# Mutating a nanobody against a wheat zinc-binding domain protein

The starting design is a nanobody that meets a largely helical surface on its target, a reverse transcriptase zinc-binding domain-containing protein from Triticum urartu.

Target sequence: RHWRSPLEDNTCPLCHAQAREDIDHLFFTCQFSSRVWNYLQIQWLACLSPSECLIAASKSFGQPFFKEVVYLATWNVWLLRNGRIFRNERPTFATWRRNFIHDITLLSHRFKP

Starting nanobody: QVQLAETGGGLVQPGGARTLSCAASESISGLEAMGWYRQAPGKPRELVAEIIGNIPLIYGDSLKGRFTISRDNAANTVNLQMNNLAPEDTALYYCNADAERGDRELDYWGQGTQVTVSS

The predicted pose of the binder on its target:
């Protein structure tokens, strides 16, 4: 919905390197997102296809709920990106982690017996 | 203010097993993330496991498959099951909880319980 940056320069709003924002940078190569993946112990290998990359990362992760973790991690990166672009909010790892923990906690309640 | 108390440490033979328990002074359902850290002499404290809601995360390839973290809301504990222990697992193990306020500087820590694996 808010795909294009209203700031017009298309640089990544989450990192210091002034790299061009695209989906691959925002979610996988940005310094901010790399910190997210290091925290979650998820390693993205260079792969030929998106499905092969997901399978390899899931296997390396080696724990349940891989898809849910990846989805909520990237969703919260996107929300912080939007907060920076549209509301001039400061994106921090601490804010990302707090929001991620909250979302994971809500999801966990849905899996209770 | 949340108070955390660890139990279950002690001396263990190589290959042995231990379960550490962390009891909280408040209901753990209000603590969104709880976990276990360990510190061996002369080393920095390291994250071993974290449970976020019901999602367990085990840190370190050598620990995956040997260590399991679980939440027991009825007993109001978070437990770390450790199997196939080796001398390198010798450390002071600490329980940690993220408070509702969300600031990591306001994290709660237990006093620690020593696990010693004889060599």
């Amino acid at each position: 919905r808010h795909w294009r940056s209203p700031l017009e320069d298309n640089t990544c709003p989450l990192c210091h390197a002034q790299a061009r924002e695209d989906i691959d940078h925002l979610f996988f190569t940005c310094q901010f997102s790399s910190r997210v993946w290091n925290y979650l112990q998820i390693q993205w290998l260079a792969c030929l296809s998106p499905s092969e990359c997901l399978i390899a990362a899931s296997k390396s992760f080696g724990q349940p709920f891989f898809k849910e973790v990846v989805y909520l991690a990237t969703w919260n990166v996107w929300l912080l990106r939007n907060g920076r672009i549209f509301r001039n909010e400061r994106p921090t790892f601490a804010t990302w982690r707090r929001n991620f923990i909250h979302d994971i906690t809500l999801l966990s309640h849905r899996f209770k017996p | 203010q949340v108070q955390l108390a660890e139990t279950g440490g002690g001396l263990v033979q190589p290959g042995g097993a231990r379960t550490l328990s962390c009891a909280a002074s408040e209901s753990i359902s209000g603590l969104e993330a709880m976990g276990w850290y360990r510190q061996a002499p002369g080393k920095p404290r390291e994250l071993v496991a974290e449970i976020i809601g019901n999602i367990p995360l085990i840190y370190g390839d050598s620990l995956k498959g040997r260590f399991t973290i679980s939440r027991d809301n009825a007993a109001n504990t978070v437990n770390l099951q450790m199997n196939n222990l080796a001398p390198e697992d010798t450390a002071l193990y600490y329980c940690n909880a993220d408070a509702e306020r969300g600031d990591r500087e306001l994290d709660y820590w237990g006093q620690g319980t020593q696990v010693t694996v004889s060599s």

Residues are numbered sequentially along each chain, without an antibody scheme. All structures and binding outcomes here come from computation, and none has been measured.

In CDR1, E32 forms a salt bridge with target R98, and both it and A33 touch target I101. In CDR2, E50 bonds to target Y39 and R97, while I52, I55, L57 and Y59 lie against target Y39, L40, F65, I101 and I104. CDR3 reaches target R97 and R98. Every mutation is in the nanobody and is made on the working design, the best so far.

## Mutant 1

Do E32K and P56L improve, impair or maintain binding? They likely improve it, and both enter the working design.

K32 gives up the salt bridge to target R98 but keeps its contacts with I101, H102 and T105. Where proline only grazed target Q63, L56 reaches the hydrophobic F61, V69, F100 and I104. The nanobody shifts, adding backbone hydrogen bonds to target S108 and Q63. Burying leucine plausibly helps, though the mutations are not separated.

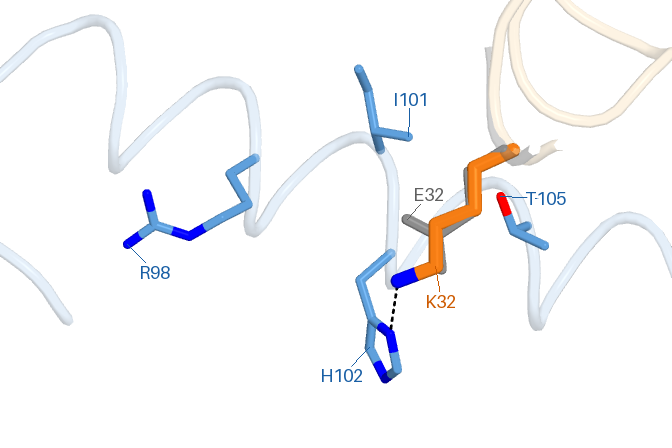
E32K beside target R98, I101, H102 and T105, with the old side chain gray, the new one orange and target residues blue. Here and below, any dashes link polar atoms that lie close in one sampled model; the text counts only contacts that most of the models share.

## Mutant 2

How does I55E change affinity? It probably leaves it about the same, so I55 stays.

Isoleucine lies against target F65, I104, L107 and S108. Glutamate instead forms a salt bridge with target K112, which may offset the lost hydrophobic contact.

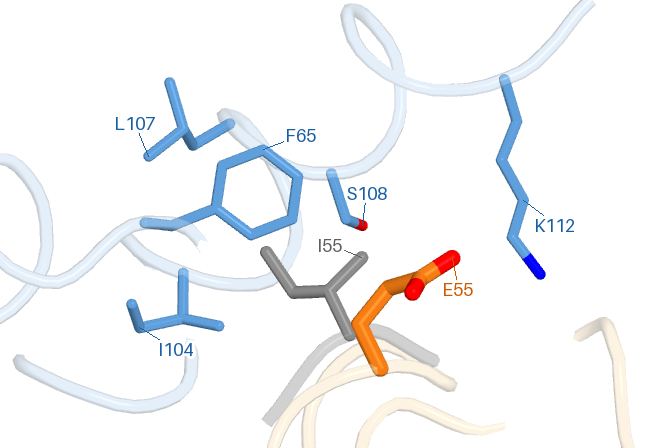
I55E with target F65, I104, L107, S108 and K112.

## Mutant 3

How does the I55G, E105A mutant compare with the working design? It is predicted to bind more weakly and is dropped.

G55 loses isoleucine's contacts and only brushes target Q63, while A105 in CDR3 cannot keep the salt bridge to target R98. L56 also slips off target V69 and I104. Either mutation could be responsible, since both remove contacts with little in return.

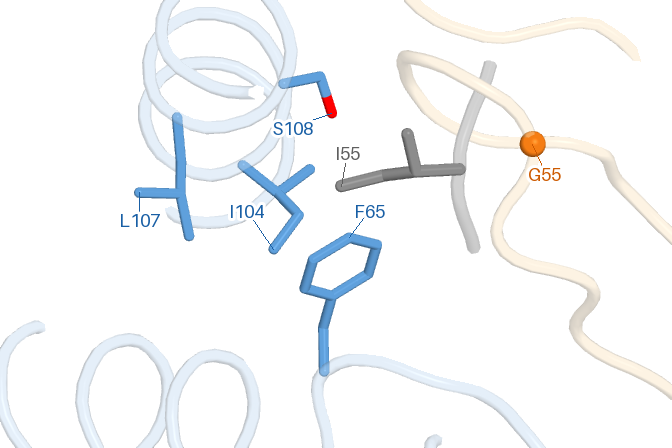
I55G with target F65, I104, L107 and S108.

## Mutant 4

Do I52F and E105R help or hinder binding? They likely impair it severely, and neither is kept.

F52 touches target I101 and I104, as isoleucine did, but G53 loses its hydrogen bond to target S108. R105 replaces a salt bridge with a positive charge beside target R98. Repulsion, crowding by the ring, or both may be at work.

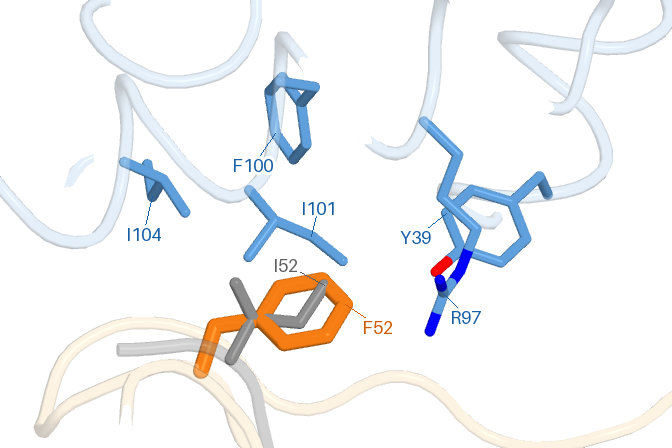
I52F with target Y39, R97, F100, I101 and I104.

## Mutant 5

What do L56F and Y59M do to affinity? They probably lower it sharply, so both are discarded.

F56 retains target F61 and F100 but trades V69 and I104 for L40 and Q63. M59 loses a backbone hydrogen bond to target Q41, and I58 leaves target L40. The larger ring may unseat this stretch of CDR2, though methionine could share the blame.

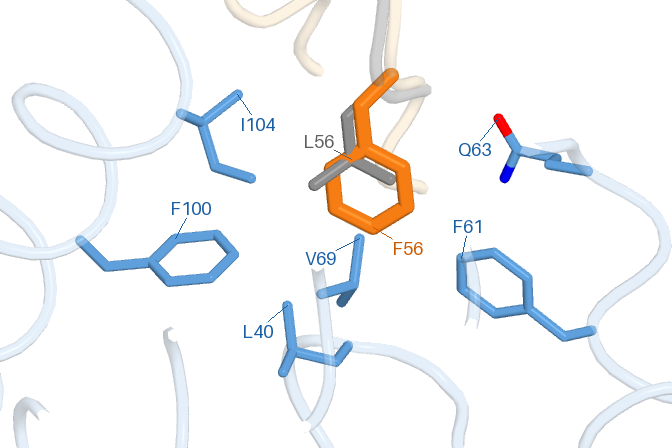
L56F with target L40, F61, Q63, V69, F100 and I104.

## Mutant 6

How well does the K32E, L57P mutant bind? It is expected to match the working design, which stands.

E32 keeps target H102 and T105 but loses I101. Proline has no backbone NH, and P57 rests against target Q63 where leucine made a backbone hydrogen bond. Unless the effects cancel, the charge at nanobody position 32 seems to matter little.

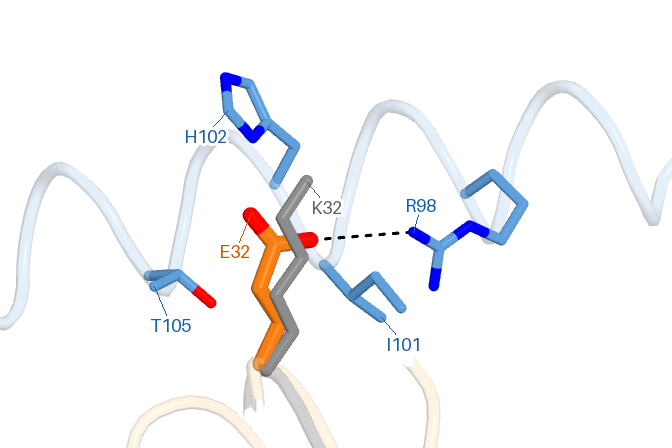
K32E with target R98, I101, H102 and T105.

## Mutant 7

Is binding better, worse or unchanged with E50D and G53N? It is likely worse, and neither is retained.

The shorter D50 still bonds to target Y39 and R97. N53 exchanges glycine's backbone hydrogen bond to target S108 for a bond to T105, and I55 loses target I104. These modest changes do not single out a cause.

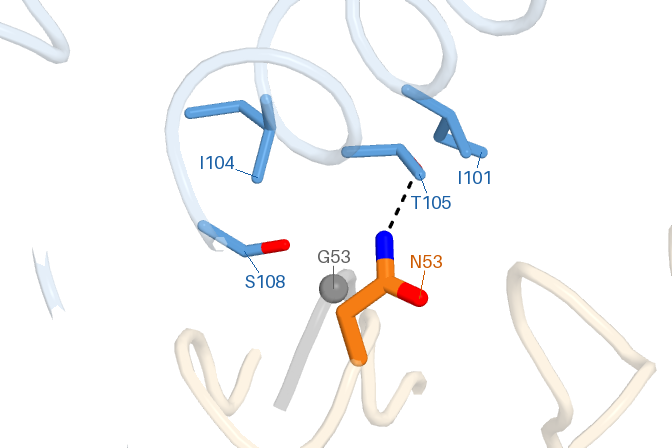
G53N with target I101, I104, T105 and S108.

## Mutant 8

How do E50Y and I55T affect affinity? They probably reduce it greatly, and both are left behind.

The mutant cannot be placed reliably on the target, so its contacts are unknown. Tyrosine lacks the charge that pairs E50 with target R97, and threonine offers less hydrophobic surface than I55. This pair alone cannot show which matters.

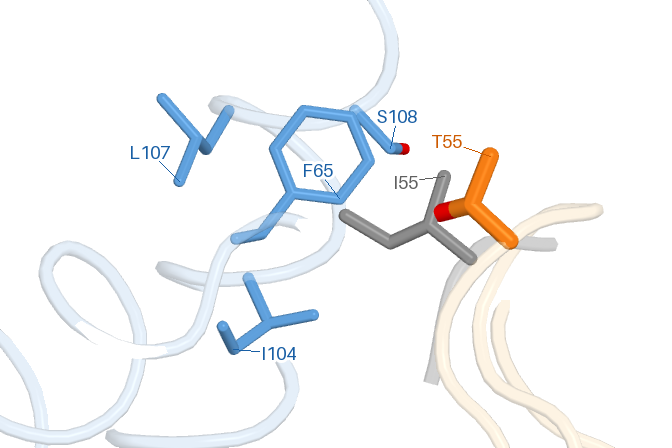
I55T with target F65, I104, L107 and S108.

## Mutant 9

How does the I52L mutant compare with the working design? It is predicted to bind more tightly and takes its place.

Isoleucine touches target I101 and I104, whereas leucine keeps I101 and reaches Y39 and F100. The gain comes despite A33 losing target I101 and L56 losing I104. Leucine branches farther from the backbone, which may fit it better against the aromatic rings.

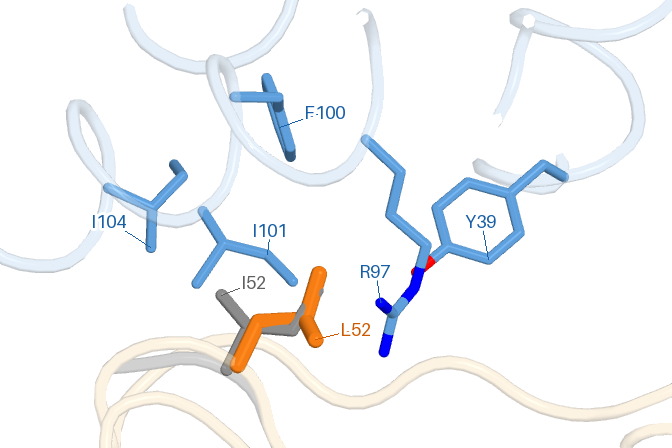
I52L with target Y39, R97, F100, I101 and I104.

## Mutant 10

Do M34I and I58M strengthen or weaken binding? They likely weaken it, so the working design is unchanged.

Neither residue at nanobody position 34 has a lasting target contact, and M58 covers target Y39 and L40 as isoleucine did. However, L56 trades target F61 and F100 for I104. Position 34 usually faces the nanobody core, so an indirect effect on the loops is possible.

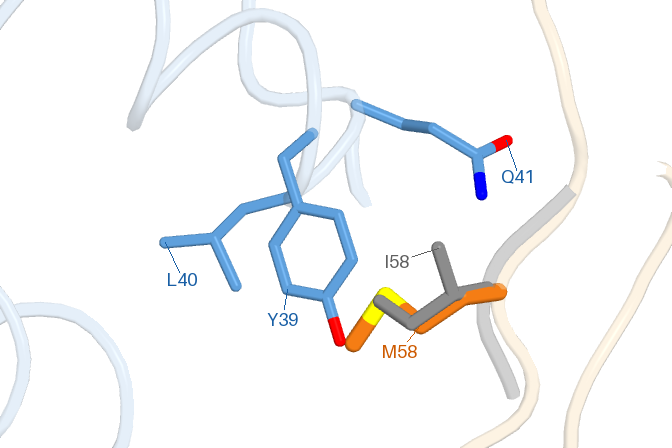
I58M with target Y39, L40 and Q41.

## Mutant 11

What does L56I do to affinity? It probably lowers it, and L56 stays.

Leucine sits against target F61, V69 and F100, while isoleucine makes only a backbone hydrogen bond to Q63. The nanobody shifts, with I55 taking over target F61 and V69 but leaving I104 and S108. These side chains are isomers, so shape appears to matter here.

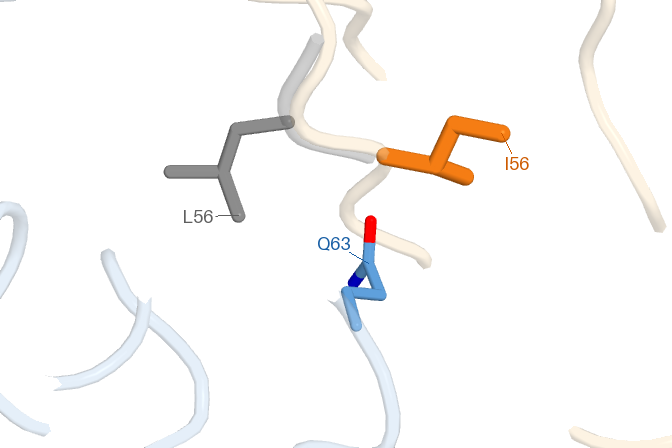
L56I near target Q63, with the old binder laid onto the new pose.

## Mutant 12

How well does the G53I, I58M mutant bind? It is expected to bind more tightly, and both mutations are carried forward.

I53 replaces glycine's backbone hydrogen bond with side-chain contact along target I104, T105 and S108. M58 keeps target Y39 and L40. Framework Y37 gains a hydrogen bond to target R97, while I55 leaves target I104 and S108. Since I58M also appears in the weaker-predicted mutant 10, I53 covering the helix is the likelier cause, though it is never tested alone.

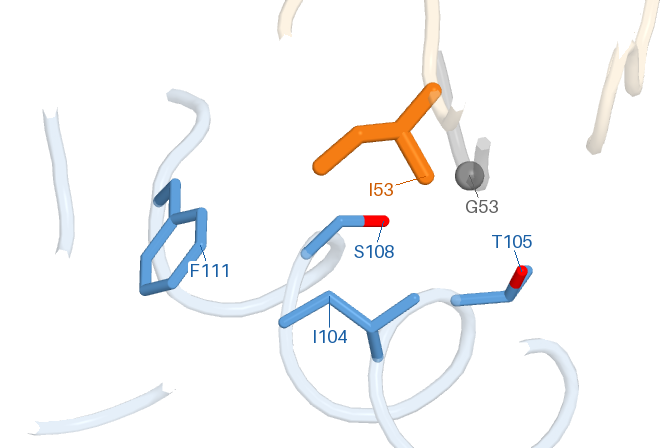
G53I with target I104, T105, S108 and F111.

## Mutant 13

Does L52G improve, impair or maintain binding? It likely impairs it severely, so L52 remains.

Leucine rests on target F100 and I101, and with glycine no dependable binding position emerges. Removing the side chain presumably leaves a hydrophobic gap and loosens the loop.

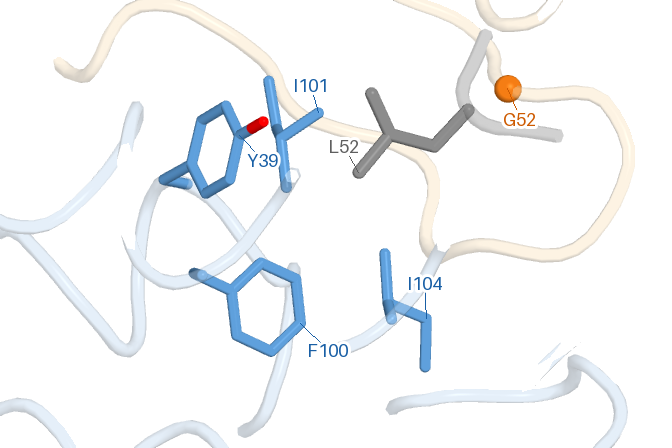
L52G with target Y39, F100, I101 and I104, the variant laid onto the earlier design's pose.

## Mutant 14

How do A33I and L56F change affinity? They probably cut it sharply, and both are dropped.

I33 presses on target I101, which alanine only skimmed. F56 adds target F61, F65, V69 and F111 to leucine's I104. Yet L52 loses target F100, I53 loses S108 and L57 loses Q63. The added bulk may gain its contacts by displacing its neighbors.

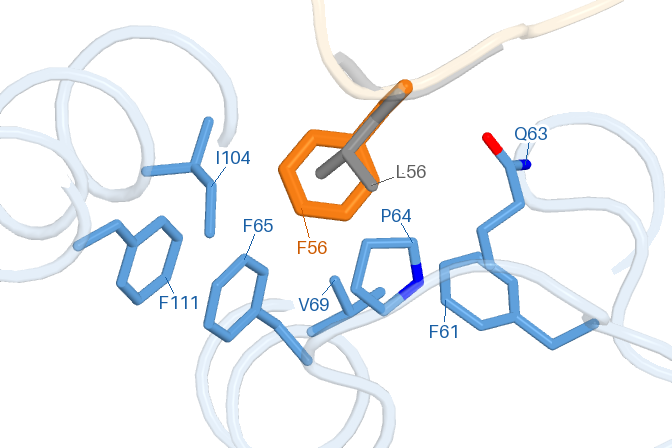
L56F with target F61, Q63, P64, F65, V69, I104 and F111.

## Mutant 15

How does the K32Y, Y59L mutant compare with the working design? It is predicted to bind far more weakly and is set aside.

Y32 only grazes target I101 and T105, where lysine lay against T105. L59 touches target Y39 and L40 but loses tyrosine's backbone pairing with Y39 and its contact with Q41. The nanobody shifts, and Y37 releases target R97. Lost hydrogen bonds may explain the result, but either mutation could trigger the shift.

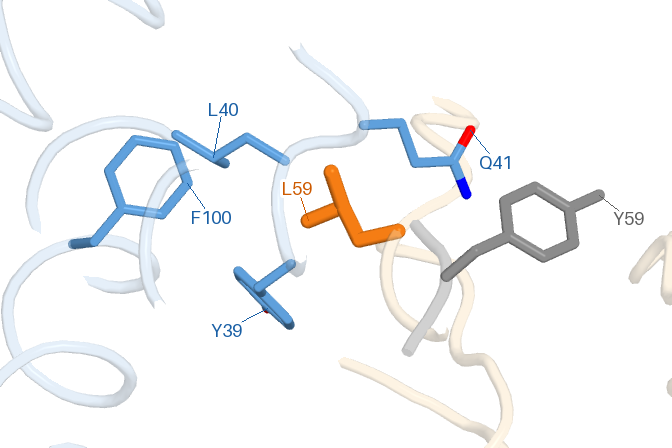
Y59L with target Y39, L40, Q41 and F100, the old binder laid onto the new pose.

## Mutant 16

Is binding better, worse or unchanged with Y59N? It is likely about the same, so Y59 stays.

Asparagine preserves the backbone pairing with target Y39 and adds a hydrogen bond to Q41, while G60 gains one to target N38. The ring seems dispensable when this polar network holds.

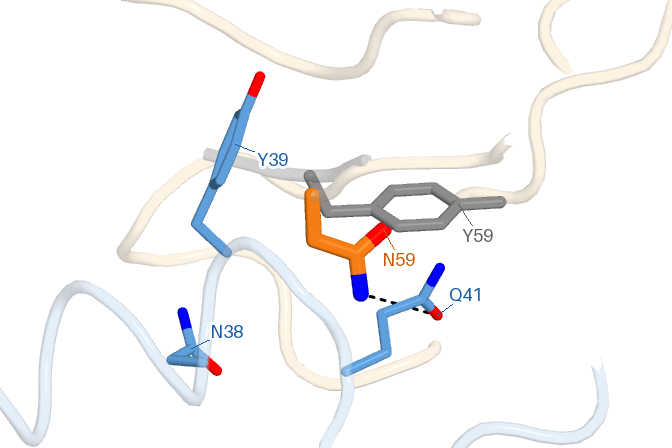
Y59N with target N38, Y39 and Q41.

## Mutant 17

How does I55T affect affinity? It probably makes little difference, and I55 is retained.

Isoleucine now touches target P64 and F65, and threonine keeps only P64. This tolerance points to E50Y as the problem in mutant 8, although the surrounding loop has changed since then.

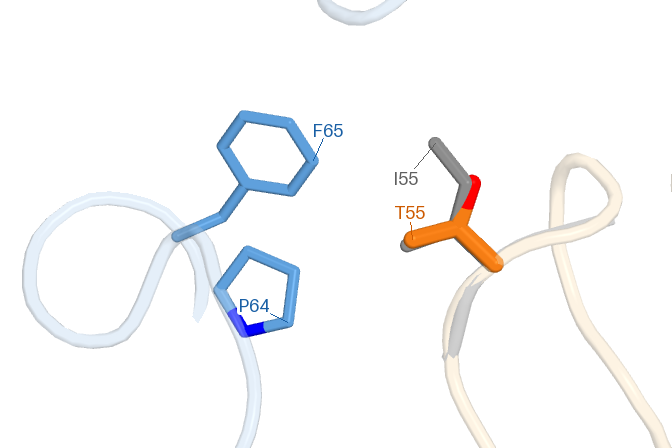
I55T with target P64 and F65.

## The final design

The best design is mutant 12, carrying E32K, I52L, G53I, P56L and I58M. It is predicted to bind far better than the start, with a confidently modelled interface.

Final nanobody: QVQLAETGGGLVQPGGARTLSCAASESISGLKAMGWYRQAPGKPRELVAEILINILLMYGDSLKGRFTISRDNAANTVNLQMNNLAPEDTALYYCNADAERGDRELDYWGQGTQVTVSS

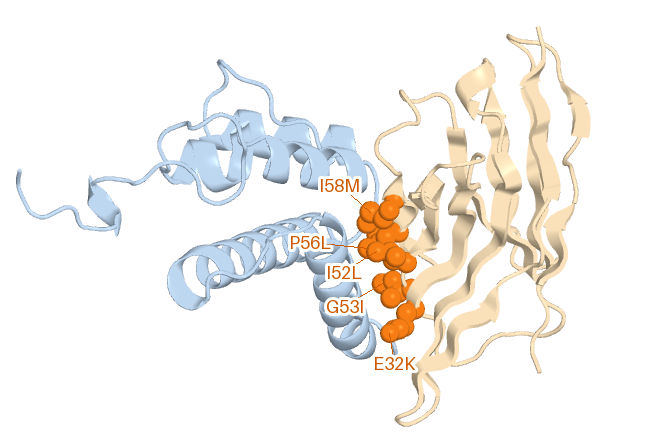
The final complex, with the target pale blue, the nanobody pale orange and side chains that differ from the start as orange spheres.

## What this target wants

The predictions favor a CDR2 with medium-sized aliphatic side chains against the target helix bearing F100, I101, I104, T105 and S108. Leucine is preferred to isoleucine at nanobody positions 52 and 56, with isoleucine at 53. Nearby, M58 covers target Y39 and L40.

Polar contacts complete the modelled interface. Nanobody E50 pairs with target R97 and Y39, supported by Y37, and the backbone at 57 and 59 bonds to target Y39, Q41 and Q63. Position 59 accepts tyrosine or asparagine, 55 tolerates glutamate or threonine, and 32 appears to take either charge.

The predictions argue against glycine at nanobody position 52. Less certainly, because these come from paired mutations, they disfavor aromatic rings at 50, 52 and 56, methionine or leucine at 59, and replacing E105, which can pair with target R98.